The target is a MarR family winged helix-turn-helix transcriptional regulator from Acetobacterium.

Target sequence: MENPNPWSEIISLLQSAESKLAKARVRAFESHGLTAPQVSILLLIDKKGAMKISDIADELDMINSNVSNICSRLEKAGFIVRKRLKDDQRVVKVELTDDAKHKMAEIKASADAFYKCIEENVSQKDFEEINTGLVKLNKLFDLFCKNKK

Starting binder: SLEEILSEKDESLLELLKEYVKENSDDDDDDNDAAFAAVIIYDFLQSKRGQRTFDKLVKAAKSEDAEDLAFALQQFYTGMQAYNSAIFNLLFQ

All structures and binding outcomes here are computational predictions, not measurements.

Problem: The first trial swaps arginine for lysine in the binder's third helix. What does R49K do?

Solution: It is predicted to be neutral. The positive charge is preserved, and neither version can be placed reliably on the target. The starting binder remains the parent, the best design so far, on which each trial builds.

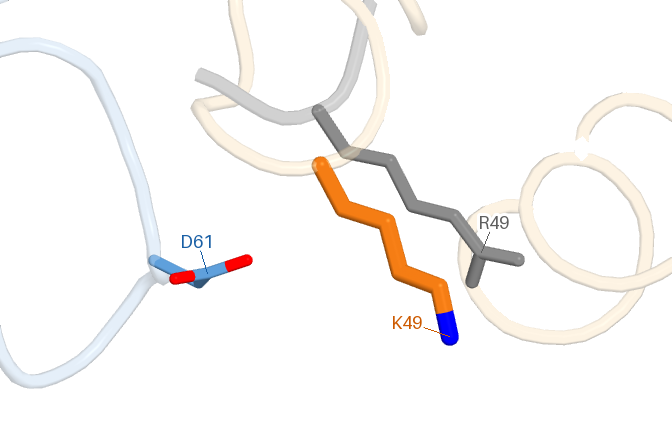
R49K near target Asp61, with the old side chain gray, the new one orange and the target blue. Throughout, dashed lines are the polar contacts of just the one model drawn; only those that persist from model to model count as bonds in the text.

Problem: What about F36H, in the binder's second helix?

Solution: The modelled interaction gets weaker, so the swap is dropped. Histidine is more polar than phenylalanine, but without a dependable structure the cause is unclear.

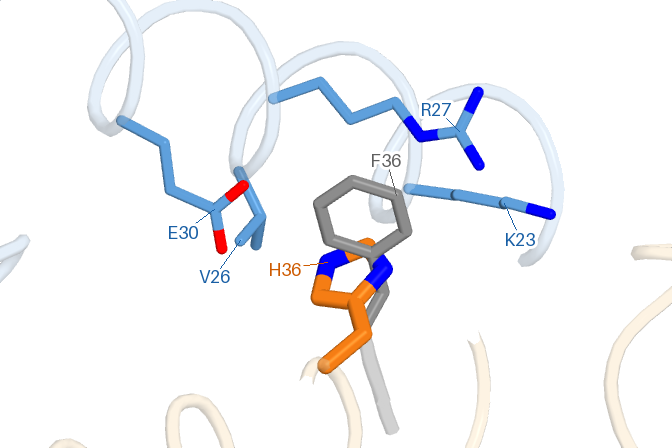
F36H with target Lys23, Val26, Arg27 and Glu30.

Problem: How do Q81V and L91I fare together in the binder's fourth helix?

Solution: The pair is predicted to be neutral and is not kept. Both introduce beta-branched hydrophobic side chains, and the binder's placement stays uncertain.

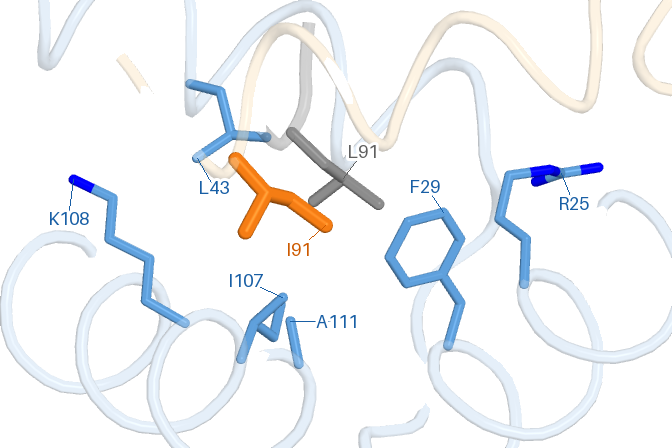
L91I amid target residues including Phe29, Leu43 and Ile107.

Problem: What if R49K joins two fourth-helix swaps, N84V and L90V?

Solution: The combination is predicted to be deleterious, and the parent stands. Valine's low helix propensity may matter, though there are no trustworthy contacts to consult.

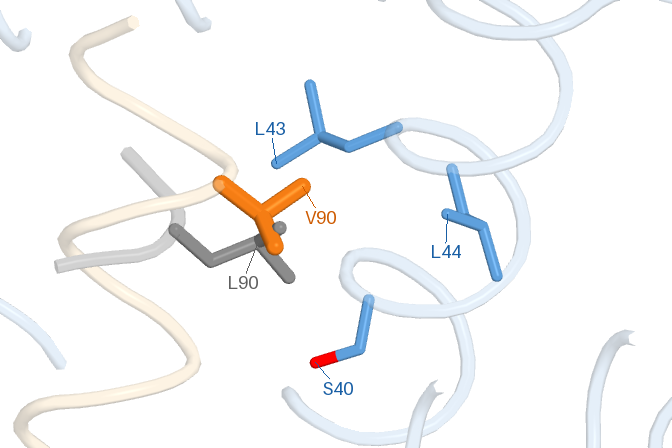
L90V with target Ser40, Leu43 and Leu44.

Problem: What follows from pairing D33P, in the binder's second helix, with N84L?

Solution: The modelled interaction weakens, and both are discarded. Proline removes a charge and constrains the backbone, but the complex is too uncertain to implicate either swap.

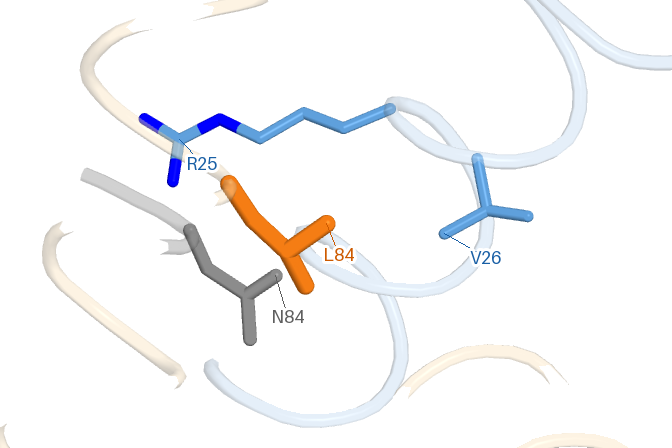
N84L beside target Arg25 and Val26.

Problem: How does the binder respond to D43S, K48Y and F88I, in its second, third and fourth helices?

Solution: This set is predicted to be deleterious and is dropped. It removes two charges and changes where the aromatic rings lie, with no reliable contacts to explain the result.

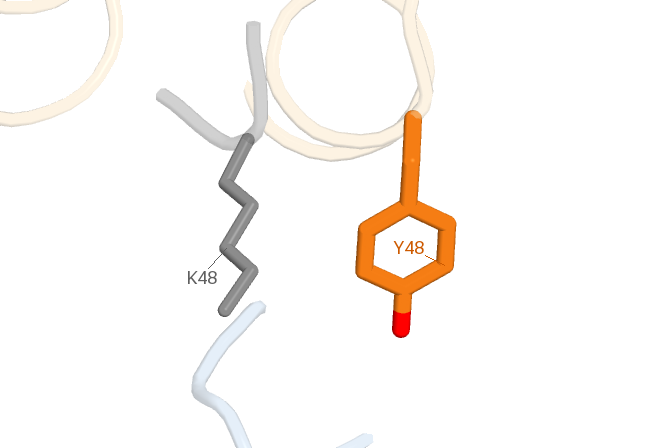
K48Y, with the old binder overlaid on the new pose and no target residue close enough to draw.

Problem: What does Q81L do alone in the binder's fourth helix?

Solution: The modelled interaction gets stronger, making this the new parent. The binder now has a credible placement, with its Leu81 against target Glu18. Leucine plausibly covers the hydrocarbon part of that glutamate, and it suits a helix better than the valine tried earlier alongside L91I.

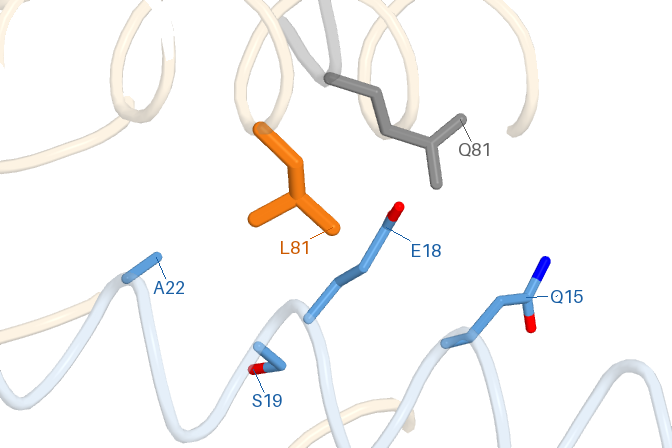
Q81L with target Gln15, Glu18, Ser19 and Ala22.

Problem: One turn back along that helix, what is the effect of Y77P?

Solution: It is predicted to be strongly deleterious and is rejected. Binder Tyr77 only grazes target Gln15 and Ser19, yet with proline the placement becomes unreliable. Proline lacks a backbone amide hydrogen, so a disrupted helix is a likelier cause than those lost contacts.

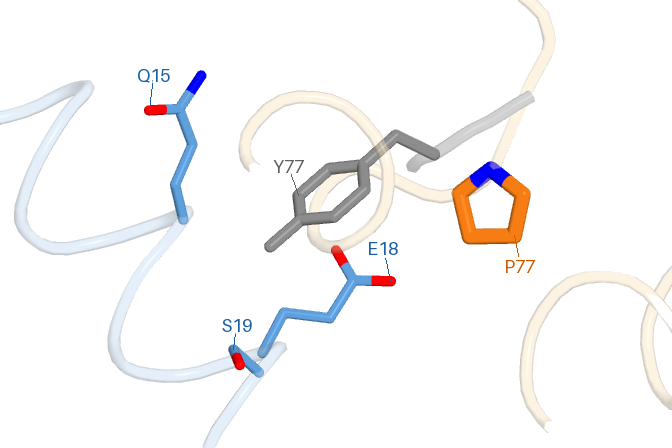
Y77P near target Gln15, Glu18 and Ser19.

Problem: What happens with the adjacent swaps Y83V and N84V?

Solution: The modelled interaction gets much weaker, leaving the parent unchanged. Binder Tyr83 lightly contacts target Pro37 and Met62, while binder Asn84 rests against target Ala22 and hydrogen-bonds to Arg25. The variant has no dependable placement, perhaps because consecutive valines both sacrifice contacts and destabilize the helix.

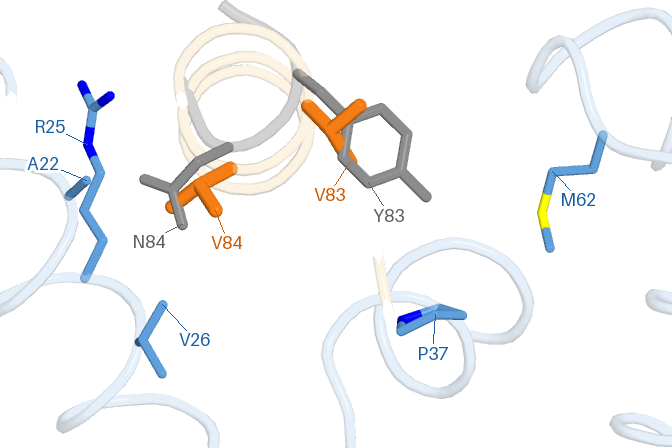
Y83V and N84V with target Ala22, Arg25, Val26, Pro37 and Met62.

Problem: How do D33N, F36Y and N84L perform together?

Solution: They are predicted to be deleterious and are not kept. Binder Asp33 forms a salt bridge with target Lys23, which uncharged asparagine merely brushes. Binder Phe36 lies against target Ala22, Lys23 and Val26, whereas tyrosine keeps only a glancing contact with Lys23. Binder Leu84 meets target Ala22 and Val26 but gives up the hydrogen bond to Arg25. These losses apparently outweigh a new hydrogen bond from binder Gln93 to target Lys47.

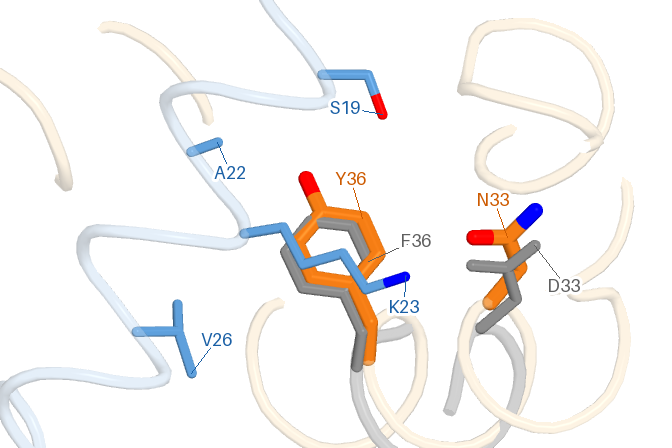
F36Y and D33N with target Ser19, Ala22, Lys23 and Val26.

Problem: What comes of combining R49K with the fourth-helix swap I87V?

Solution: The pair is predicted to be beneficial, and both enter the parent. Their own contacts do not explain why: binder residue 49 still skims target Asp61, and binder residue 87 still meets target Phe29, Ala36 and Ser40. Elsewhere, binder Ile40 and Phe92 gain contact with target Val26 and Asp112, respectively. Binder Asn84 loses its hydrogen bond to target Arg25, and binder Leu90 its packing against target Ser40. Since R49K alone is neutral in the starting binder, the smaller valine may be letting the helices resettle.

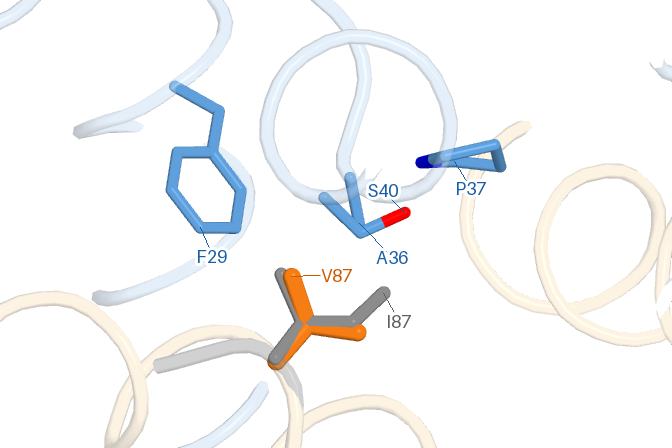
I87V with target Phe29, Ala36, Pro37 and Ser40.

Problem: What do I5E, in a binder loop, and F88W and F92M, in the fourth helix, do together?

Solution: The modelled interaction strengthens, and all three carry forward. Binder residue 5 has no persistent target contact in either form. Binder Trp88 keeps phenylalanine's contacts with target Arg25, Phe29 and Ala111, trades Phe114 for Ala28, and hydrogen-bonds to Tyr115. Binder Met92 retains target Ala111 and Tyr115 but leaves Asp112, while binder Val87 gains target Val39. Tryptophan's broad ring and hydrogen-bond donor may suit this largely hydrophobic patch, though no swap is tested alone.

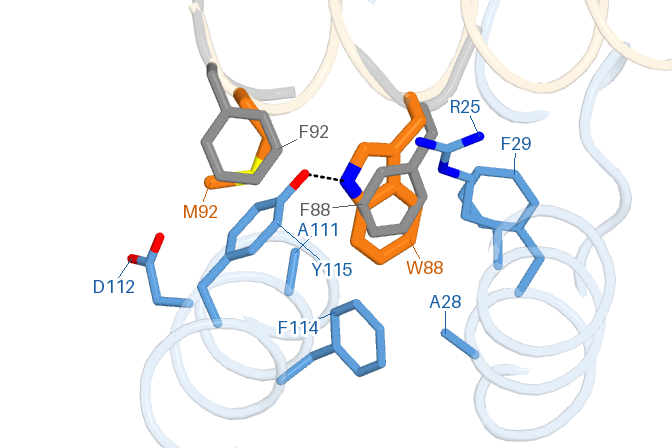
F88W and F92M amid target residues including Arg25, Phe29, Ala111 and Tyr115.

Problem: How do L2I, near the binder's N-terminus, and R52K, in its third helix, compare with the parent?

Solution: They are predicted to be neutral and are left out. Binder residue 2 makes no lasting target contact either way, and binder Lys52 loses only arginine's faint contact with target Asp61, so little seems to be at stake.

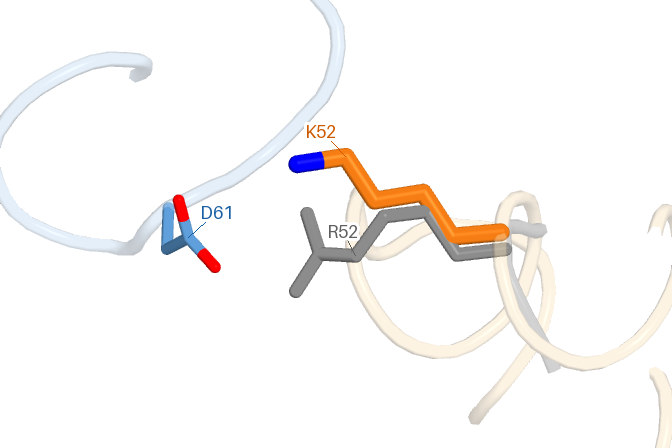
R52K near target Asp61.

Problem: What results from the second-helix swaps N32D and D43L, together with N84M?

Solution: The modelled interaction becomes far weaker, and the parent stays. In that parent, binder Asn32 grazes target Arg27, binder Asp43 sits against target Pro37, and binder Asn84 again hydrogen-bonds to target Arg25. The variant cannot be positioned reliably, so the cause is unresolved.

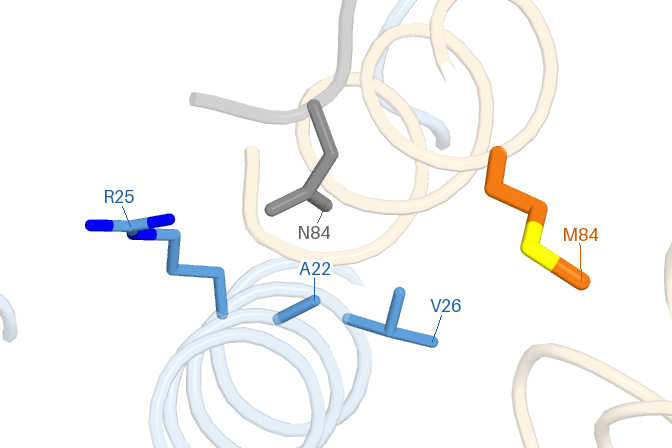
N84M overlaid on the parent's pose, with target Ala22, Arg25 and Val26.

Problem: What does D43L do by itself?

Solution: It is predicted to be strongly deleterious and is dropped. Binder Asp43 touches target Pro37, seemingly a reasonable neighbour for leucine, yet the placement becomes uncertain. The contacts do not explain this.

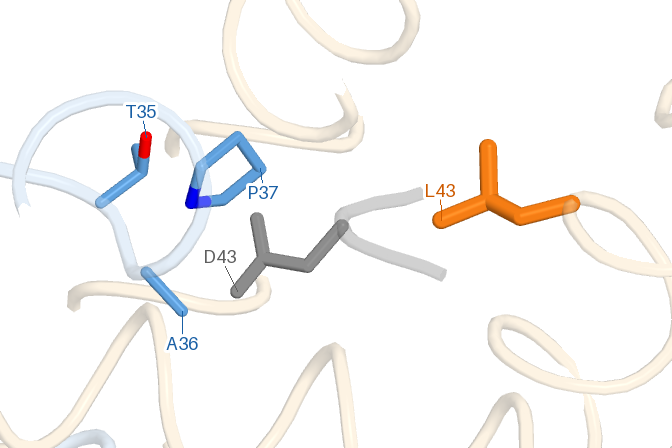
D43L overlaid on the parent's pose, with target Thr35, Ala36 and Pro37.

Problem: What about N84M, S85D and L90M, all in the binder's fourth helix?

Solution: The modelled interaction weakens sharply, and none is kept. In the parent, binder Asn84 contacts target Ala22 and Arg25, while binder Ser85 and Leu90 just reach target Arg25 and Leu43, respectively. Aspartate in mid-helix may be costly, but the variant offers no dependable structure to check.

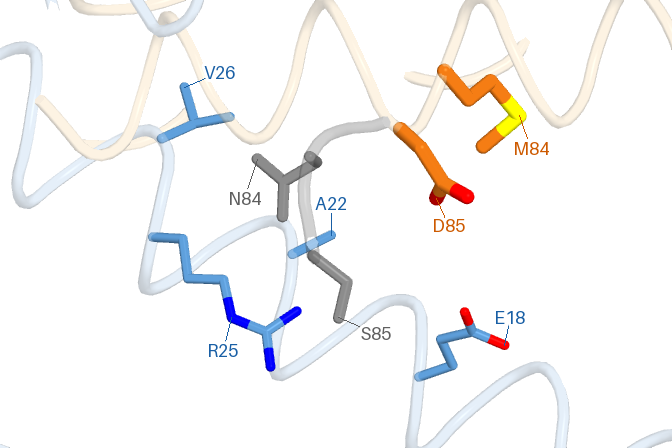
N84M and S85D overlaid on the parent's pose, with target Glu18, Ala22, Arg25 and Val26.

Problem: What happens when the second-helix swap V39S accompanies D43L and N84M?

Solution: The trio is predicted to be beneficial and is adopted. Binder residue 39 exchanges packing against target Val26 for a hydrogen bond to Glu30. Binder Leu43 covers target Ala36 as well as Pro37. Binder Met84 forgoes the hydrogen bond to target Arg25 but spans Ala22, Arg25, Val26 and Phe29.

Other contacts shift too. Binder Tyr42 gains target Pro37, and binder Gln46 meets target Met62 and forms a backbone hydrogen bond with Ile63. Binder Tyr83 leaves target Pro37, and binder Val87 leaves target Ala36 and Val39. Because D43L and N84M appear in much poorer variants of the same parent, Ser39 may permit an arrangement that accommodates them, although V39S is never tested alone.

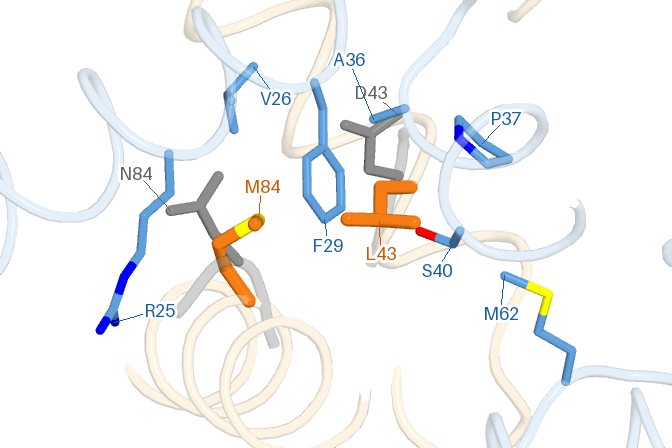
N84M and D43L amid target residues including Arg25, Val26, Phe29, Ala36 and Pro37.

This design is the best overall and is predicted to bind far better than the starting binder. It carries I5E, V39S, D43L, R49K, Q81L, N84M, I87V, F88W and F92M.

Final binder: SLEEELSEKDESLLELLKEYVKENSDDDDDDNDAAFAASIIYLFLQSKKGQRTFDKLVKAAKSEDAEDLAFALQQFYTGMLAYMSAVWNLLMQ

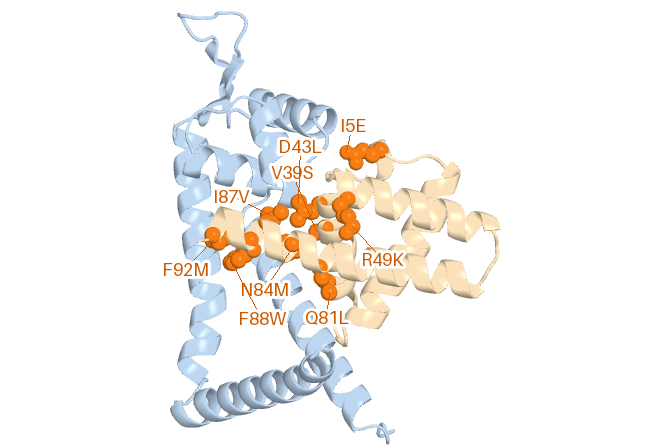
The final complex, with the target pale blue, the binder pale orange and side chains that differ from the start as orange spheres.

The predictions favor a hydrophobic face on the binder's fourth helix, where Met84, Val87, Trp88, Leu91 and Met92 surround target Phe29. Binder Leu81, against target Glu18, comes from the only swap predicted to help on its own.

On the second helix, they favor binder Phe36 and Ile40 against target Val26, and binder Tyr42 and Leu43 against target Pro37. Polar partners frame this packing: binder Asp27 and Asp33 pair with target Lys23, binder Ser39 with target Glu30, and binder Gln46 with target Asn66. Binder Gln46 and Lys48 add backbone hydrogen bonds to target loop residues Ile63 and Asp61, respectively.

The predictions disfavor proline at binder position 77, paired valines at 83 and 84, and the tested variants that replace Asp33 or Phe36. They support Leu43 and Met84 only as a set with Ser39.